# Mutations in an antibody Fv modelled against a DUF2960 protein

The surface covered by the binder comprised a short strand, neighbouring helices and connecting loops of the DUF2960 domain-containing protein from Photobacterium damselae. All structures and binding outcomes came from computation, and none was measured.

Target sequence: MAQFQFFYKPDTLRKEITYLDPANEDFAQLKEQLLDRGYVASPYQIHAETESDALIKFRLVHKEYK

Starting Fv: VH: EVQLVESGGGLVQPGGSLRLSCAASGFTVSNYYMHWVRQAPGKGLEWVAYINPDYGDTSYADSVKGRFTISADTSKNTAYLQMNSLRAEDTAVYYCARGDIPNSSLGGLAYWGQGTLVTVSS VL: DIQMTQSPSSLSASVGDRVTITCRASQSISRDLAWYQQKPGKAPKLLIYSASYRRSGVPSRFSGSGSGTDFTLTISSLQPEDFATYYCQQYYSSSRTFGQGTKVEIK

A model of the two together, with the target as the first chain:
Amino acid sequence: MAQFQFFYKPDTLRKEITYLDPANEDFAQLKEQLLDRGYVASPYQIHAETESDALIKFRLVHKEYK
Amino acid sequence: EVQLVESGGGLVQPGGSLRLSCAASGFTVSNYYMHWVRQAPGKGLEWVAYINPDYGDTSYADSVKGRFTISADTSKNTAYLQMNSLRAEDTAVYYCARGDIPNSSLGGLAYWGQGTLVTVSS
Amino acid sequence: DIQMTQSPSSLSASVGDRVTITCRASQSISRDLAWYQQKPGKAPKLLIYSASYRRSGVPSRFSGSGSGTDFTLTISSLQPEDFATYYCQQYYSSSRTFGQGTKVEIK
Repeated sequence: MAQFQFFYKPDTLRKEITYLDPANEDFAQLKEQLLDRGYVASPYQIHAETESDALIKFRLVHKEYK
Repeated sequence: EVQLVESGGGLVQPGGSLRLSCAASGFTVSNYYMHWVRQAPGKGLEWVAYINPDYGDTSYADSVKGRFTISADTSKNTAYLQMNSLRAEDTAVYYCARGDIPNSSLGGLAYWGQGTLVTVSS
Repeated sequence: DIQMTQSPSSLSASVGDRVTITCRASQSISRDLAWYQQKPGKAPKLLIYSASYRRSGVPSRFSGSGSGTDFTLTISSLQPEDFATYYCQQYYSSSRTFGQGTKVEIK
């Protein structure tokens, strides 16, 4: 079971999303690169066994996010 | 553990065709931009192409446009490089590589295969 | 295509020396620059991304700087294992390009 931090771009429809594992040794630097490009960190952290499952879970939560 | 294994290299005549494979493990290919980078013997690195299989977003170096096609088969977790109309200057070790950020073409190429040699010679 | 020009093409230095390699882009690439190390017979290894961020596991003697068109890779105290060719690469354009490489030799 892994924890995923999701990122999205405002104004670009919901398809402009990505994610990072906070346990990734490069997490802080990769996050900085995403923030520099206009990505916004989602307040939801997603726990899932696979990246694909994490995406499914995030899209459900993000759909309700305003 | 992320691993990339290239295969399909070999000897081919000018004008011929060859398809390279990049078998991926430790991640889902459709979630990443996959790249091919080549290196002619004794020369520097040359980026060839990328694809994001999920978006269908592709890009090619000018030197290969119209002759090479990058693709992926998500059911086999494998990326491909179809090389047509091969020329002597296409002789190189071909590397498969992956970025660090899913669904993004940002960042450097964090993971590389060991390469496969393509020789185009009459 | 955005042309990436490295300087010098080769250099010789002693263990413990500070080594600086430069990379110039033909147009602004913001901070979308990576540095790679490649040893003979091996695949390249990513050292630096976003001009200045050192990848995890890369020794702290490696550092990158720059923005726009002018970038540098610095090795603060050259070690015997740093014999390699170094490449810069822009990822600002969808059509990526590498510099021609800088071969670092130890005297």

Residues were numbered sequentially along each chain, without an antibody numbering scheme. Each mutant was built on, and compared with, the best design so far, called the parent.

## 1. Heavy L106Y

Heavy L106, in CDR-H3, had no assignable contacts because the starting design could not be placed reliably on the target. With L106Y in place, the target was predicted to be engaged about as well as by the parent. The pose remained uncertain, and the parent was kept.

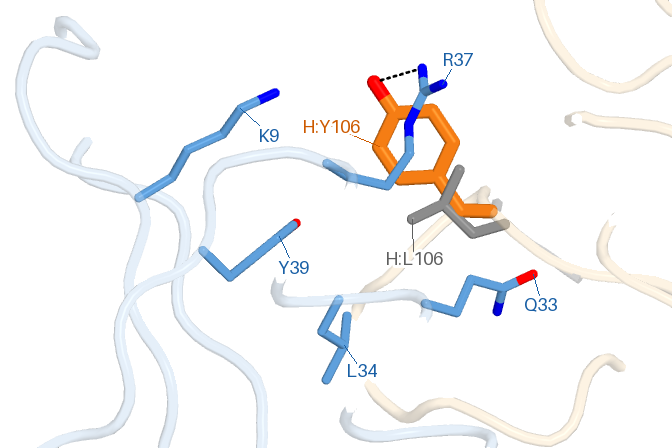
Heavy L106Y with target Q33, L34 and R37, showing the old side chain in gray, the new in orange and target residues in blue. These views use one predicted model apiece and draw its polar contacts as dashes; only those that persist from model to model count as bonds in the text.

## 2. Heavy N31Y

Heavy N31, in CDR-H1, likewise lacked defined partners. The best computational guess was that N31Y left binding essentially unchanged. No dependable pose emerged, and the tyrosine was not retained.

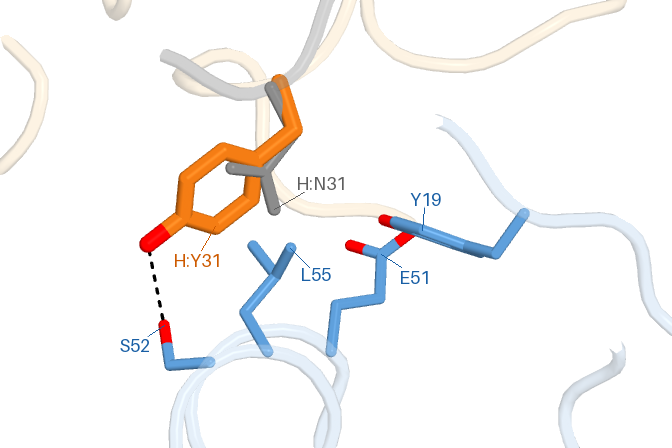
Heavy N31Y with target Y19, E51 and S52.

## 3. Heavy D100K

D100K reversed a charge in heavy CDR-H3, where contacts were still unresolved. In the prediction, it left the Fv binding about as tightly. The lysine formed a salt bridge with target D26 and lay against L30, but these plausible contacts brought no clear gain, and the parent stood.

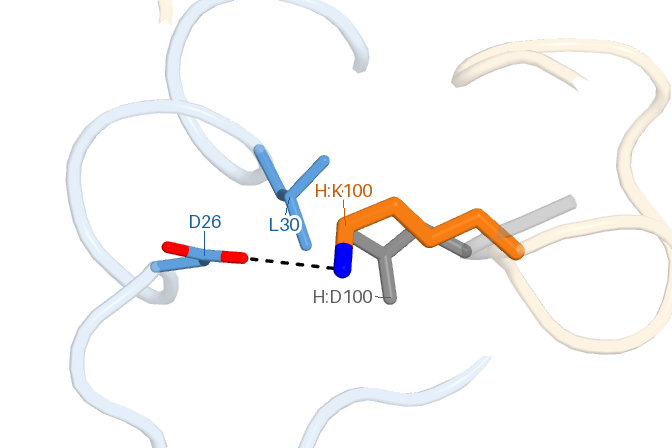
Heavy D100K with target D26 and L30.

## 4. Heavy D57S and light R55Y

Heavy D57S and light R55Y each removed a charge from a CDR2 position with no established contacts. Their predicted effect was weaker binding. The pose stayed unresolved, offering no explanation, and both were dropped.

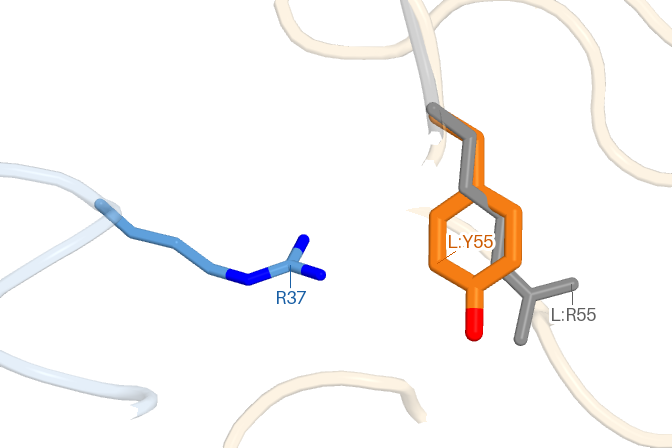
Light R55Y with target R37, the old binder laid onto the new pose.

## 5. Heavy N103L

Heavy N103, a polar CDR-H3 residue, had no known partner. N103L yielded a far tighter predicted binder and became the parent. The leucine settled against target I17 on the strand and L55 on a helix. Covering this hydrophobic patch, which suits an amide poorly, probably anchored the loop.

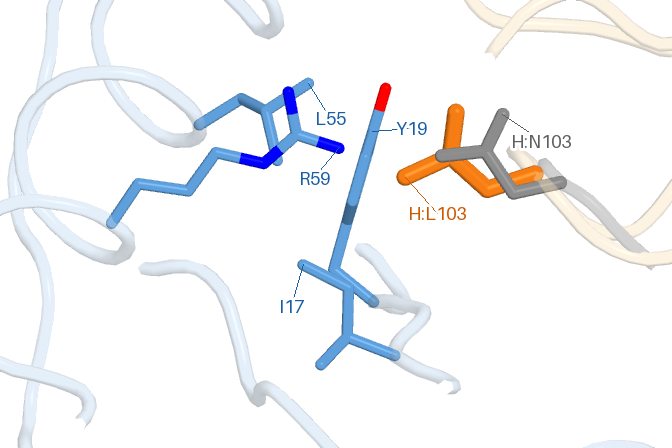
Heavy N103L with target I17, Y19 and L55.

## 6. Heavy G108A and light Y49F

Heavy G108A changed a CDR-H3 residue without persistent contacts, and light Y49F a framework residue resting on target L30. Where both were made, predicted affinity climbed, and the pair was carried forward.

Heavy A108 still had no steady partner, while light F49 spread across target D26, Q29 and L30. Heavy D100, L103 and L106 gained packing against target L30, Y19 and Q33, respectively. The phenyl ring may have fitted better, or alanine may have stiffened the loop; their contributions were not separated.

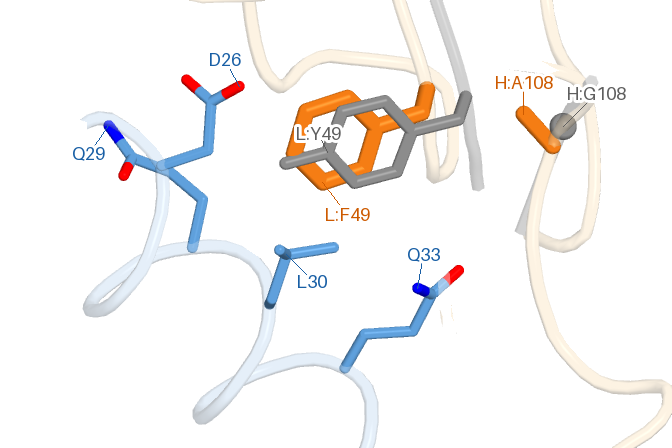
Light Y49F and heavy G108A with target D26, Q29, L30 and Q33.

## 7. Heavy D54A and L106G

Heavy D54, in CDR-H2, formed a salt bridge with target R59, and heavy L106 lay against target Q33, L34 and R37. With D54A and L106G in place, modelled engagement was poorer, and neither was kept. Alanine lost the bridge, glycine offered only a backbone hydrogen bond to R37, and heavy I101 left target L30. Lost charge pairing, lost packing or both could have been responsible.

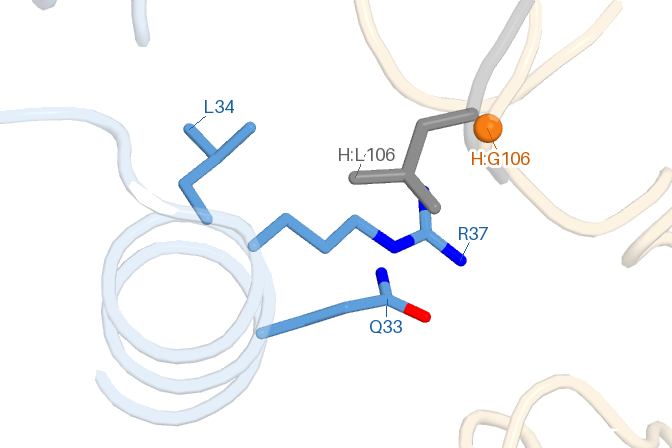
Heavy L106G with target Q33, L34 and R37.

## 8. Heavy Y32M

Heavy Y32, in CDR-H1, both hydrogen-bonded to and rested against target E51. Y32M was expected to weaken binding and was discarded. Methionine held no lasting contact, suggesting that the glutamate was better served by a rigid ring bearing a hydroxyl donor.

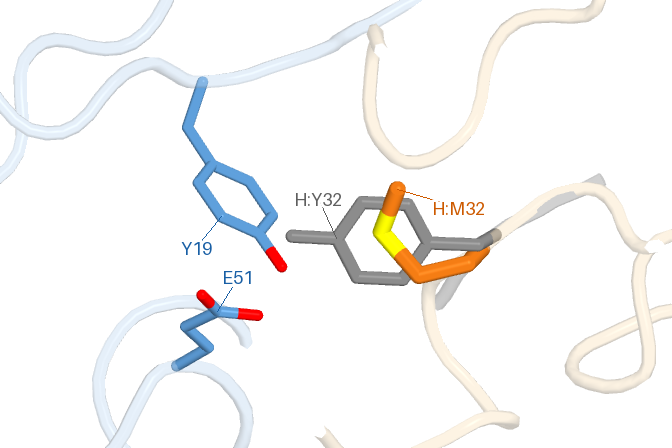
Heavy Y32M with target Y19 and E51.

## 9. Heavy N31D and Y32F

Heavy N31 hydrogen-bonded to target Y19 and S52, beside the contact between heavy Y32 and target E51. N31D with Y32F left the Fv binding far less tightly in the model, so the parent remained. Aspartate kept only the Y19 bond, and phenylalanine lost hold of E51. Removing a donor while adding negative charge near a glutamate was probably unfavorable.

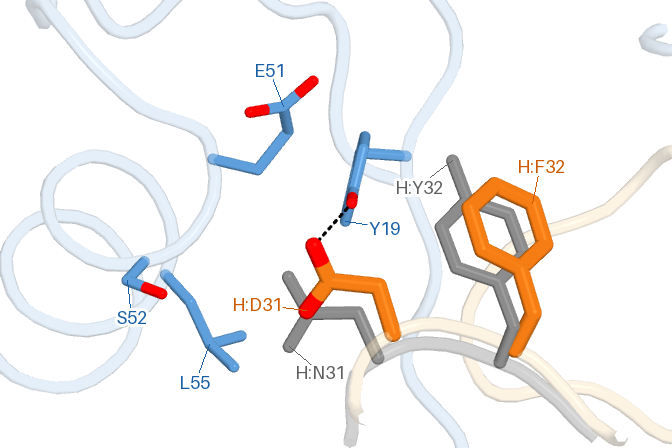
Heavy N31D and Y32F with target Y19, E51 and S52.

## 10. Heavy Y32F and L103N

Y32F removed the heavy-chain hydroxyl bonded to target E51, and L103N reverted the heavy-chain leucine covering target I17, Y19 and L55. The predicted effect was much weaker binding, and both were rejected. Phenylalanine only grazed E51, and asparagine only grazed I17 and T18. Heavy N31 lost its bond to target Y19, although heavy Y55 gained one to the target K15 backbone. Two anchors had apparently been loosened together.

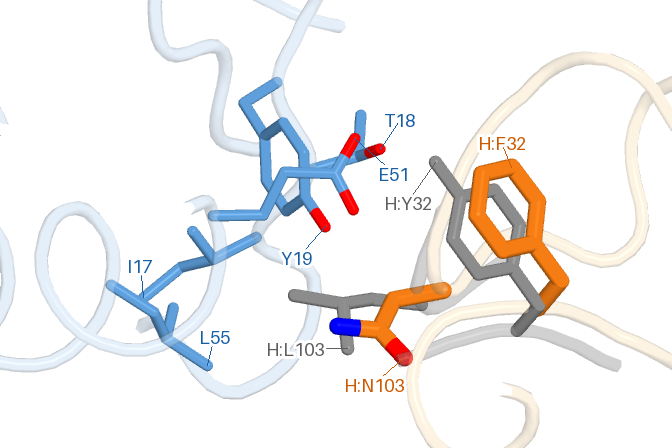
Heavy L103N and Y32F with target I17, Y19, E51 and L55.

## 11. Heavy I101G

Heavy I101, in CDR-H3, sat between target T18 on the strand and helical L30 and L34. I101G yielded a far looser predicted binder and was not adopted. The Fv could no longer be placed reliably, probably because glycine emptied a hydrophobic site and made the loop more flexible.

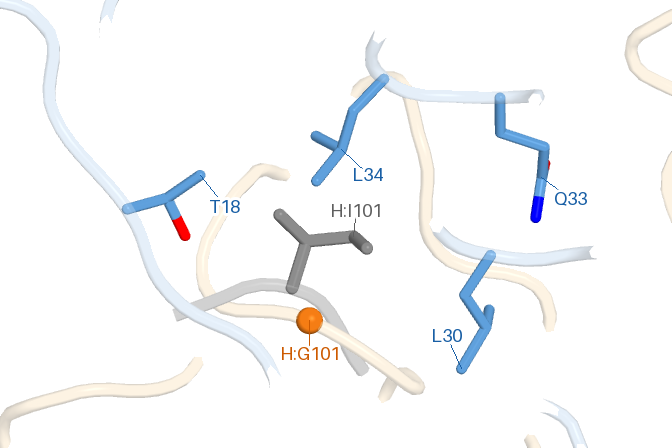
Heavy I101G with target T18, L30 and L34.

## 12. Heavy Y32F and light Y53H

Heavy Y32 engaged target E51, while light Y53, in CDR-L2, lay over target Q29 and E32. Where Y32F and Y53H were made, computed affinity fell steeply, and the parent was retained.

Histidine kept Q29 and hydrogen-bonded to E32, and light R31 gained a salt bridge with target D36. However, phenylalanine merely brushed target Y19 and E51, and heavy N31 lost its Y19 bond. All three Y32F mutants fared very poorly, implicating the hydroxyl, although each carried a second mutation.

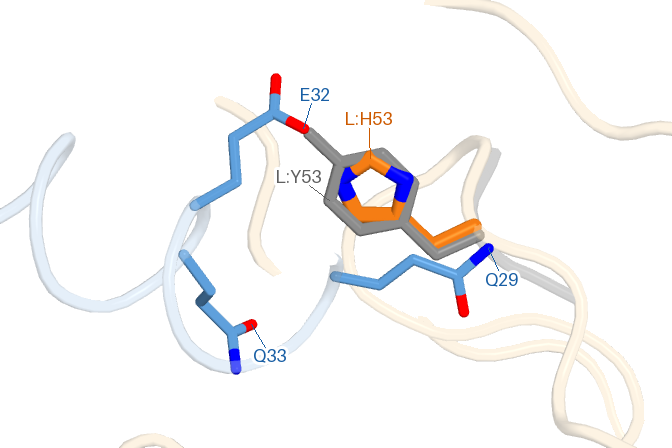
Light Y53H with target Q29, E32 and Q33.

## 13. Heavy L106D

Heavy L106 covered target Q33, L34 and R37. With L106D in place, the target was predicted to be engaged less well, and leucine was kept. Aspartate touched R37 without forming a salt bridge, and heavy D100 and I101 both lost target L30. This site seemed to favor nonpolar bulk over complementary charge.

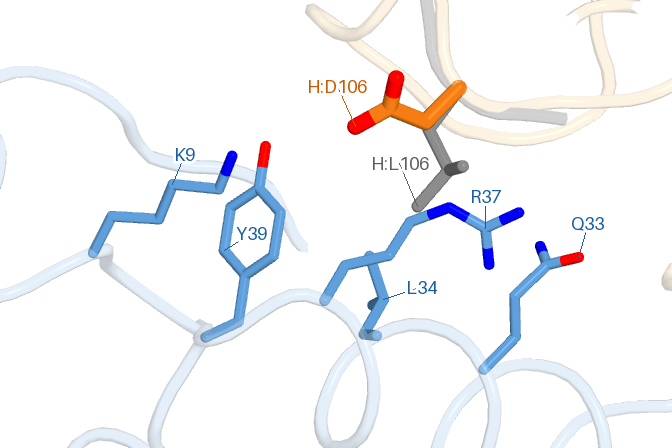
Heavy L106D with target Q33, L34 and R37.

## 14. Heavy N31D and S104L

Heavy N31 bonded to target Y19 and S52, whereas heavy S104, in CDR-H3, scarcely reached target Y39. N31D with S104L was predicted to weaken binding, and the pair was set aside. Leucine gained packing on target T18 and Y39, but aspartate lost both hydrogen bonds, heavy Y32 released target E51, and heavy I101 left target L30. The disturbance around E51 may have outweighed the new packing.

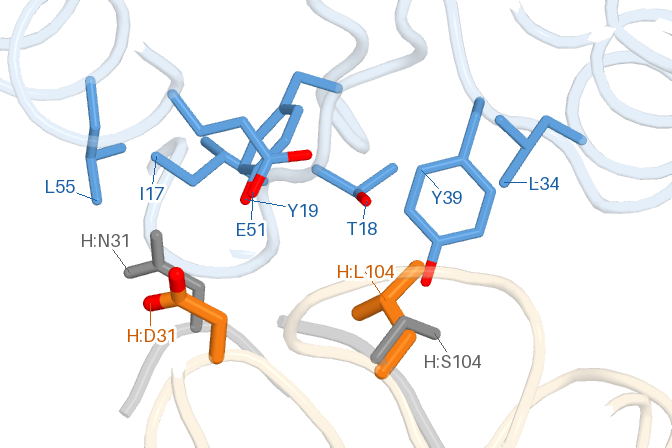
Heavy N31D and S104L with target T18, Y19, Y39 and E51.

## 15. Heavy T28S and L106F

Heavy T28, in CDR-H1, hydrogen-bonded to target S52, and heavy L106 lay on target Q33, L34 and R37. T28S with L106F left the Fv binding more tightly in the prediction, and this mutant became the parent.

Serine only skimmed S52, and phenylalanine contacted Q33 and R37. Heavy N31 lost target Y19, and heavy I101 lost target L30, so the contacts did not explain the gain. An aromatic face may suit the flat amide and guanidinium groups, but L106F was not tested alone, and tyrosine here had made little difference in the starting design.

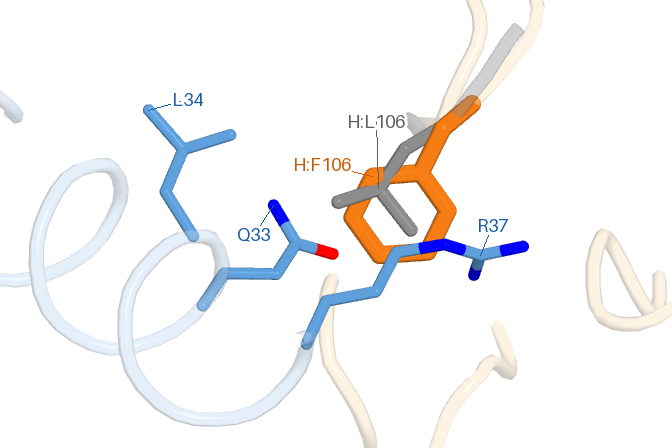
Heavy L106F with target Q33, L34 and R37.

## 16. Heavy S105Y

Heavy S105, in CDR-H3, had no consistent target contact. The predicted effect of S105Y was neither stronger nor weaker binding, and the parent stayed. Tyrosine just reached target R37, and heavy D100 gained a hydrogen bond to target N24. The ring probably remained too peripheral to matter.

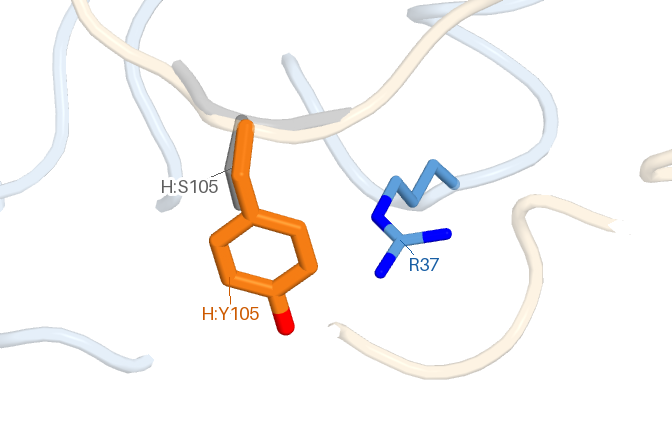
Heavy S105Y with target R37.

## 17. Heavy N31Q and light S50T

Heavy N31 hydrogen-bonded to target S52, and light S50, in CDR-L2, abutted target Q33. N31Q and S50T together yielded a much looser modelled binder and were discarded. Glutamine bonded to target Y19 instead, and threonine bonded to Q33. These contacts did not account for so large a loss, though either site may have had little room for an extra carbon.

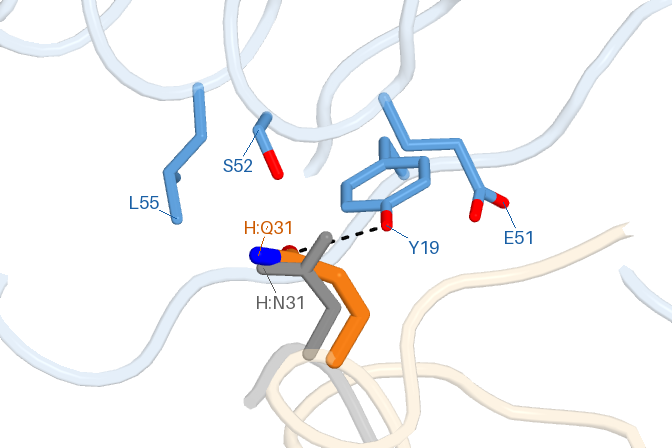
Heavy N31Q with target Y19, E51 and S52.

## 18. Heavy Y55W and light R55S

Heavy Y55, in CDR-H2, hydrogen-bonded to target R59, while light R55 lightly touched target D26. Where Y55W and R55S were made, predicted affinity dropped sharply, and neither was retained. No reliable pose survived. Losing the tyrosine hydroxyl, or the positive charge near the acidic target loop, may have contributed.

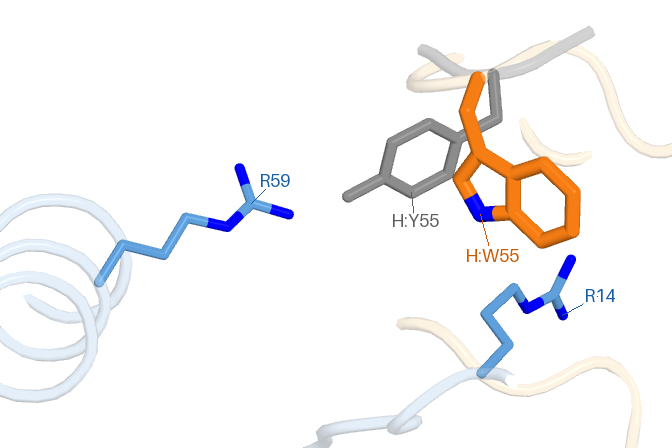
Heavy Y55W with target R14 and R59.

## The final design and what the target favored

The best design was mutant 15, carrying heavy T28S, N103L, L106F and G108A with light Y49F. It had a confidently modelled interface and far better predicted binding than the start.

Final Fv: VH: EVQLVESGGGLVQPGGSLRLSCAASGFSVSNYYMHWVRQAPGKGLEWVAYINPDYGDTSYADSVKGRFTISADTSKNTAYLQMNSLRAEDTAVYYCARGDIPLSSFGALAYWGQGTLVTVSS VL: DIQMTQSPSSLSASVGDRVTITCRASQSISRDLAWYQQKPGKAPKLLIFSASYRRSGVPSRFSGSGSGTDFTLTISSLQPEDFATYYCQQYYSSSRTFGQGTKVEIK

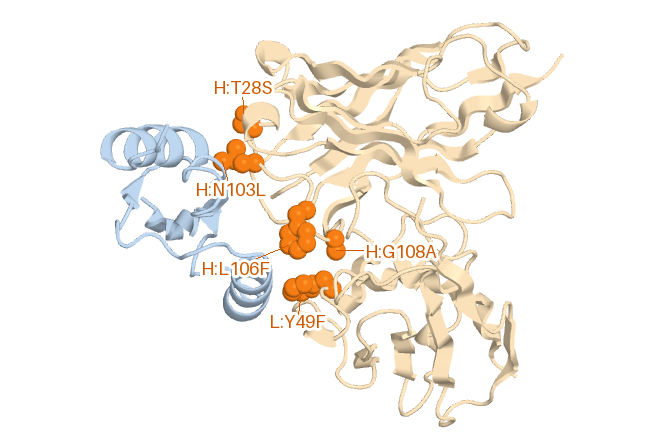
The final complex, with the target in pale blue, the binder in pale orange and side chains differing from the start as orange spheres.

The predictions favored a hydrophobic CDR-H3 core, best supported by single mutations: heavy L103 on target I17, Y19 and L55, and heavy I101 on target T18 and L34. Between them, heavy P102 made a backbone hydrogen bond to target T18. Nonpolar bulk at heavy 106 suited target Q33 and R37.

Around this core, the models favored polar partners: the heavy Y32 hydroxyl for target E51, the short heavy N31 amide for target S52, and heavy Y55 for target R59. Light F49, Y53 and Y91 laid aromatic rings along the target helix from Q29 to Q33, while light D32 paired with target R37 and light S56 bonded to target E25 and D26.

The predictions argued against glycine at heavy 101, asparagine at heavy 103, aspartate at heavy 106 and replacing heavy Y32. Less directly, they disfavored acid or extra length at heavy 31 and loss of light R55.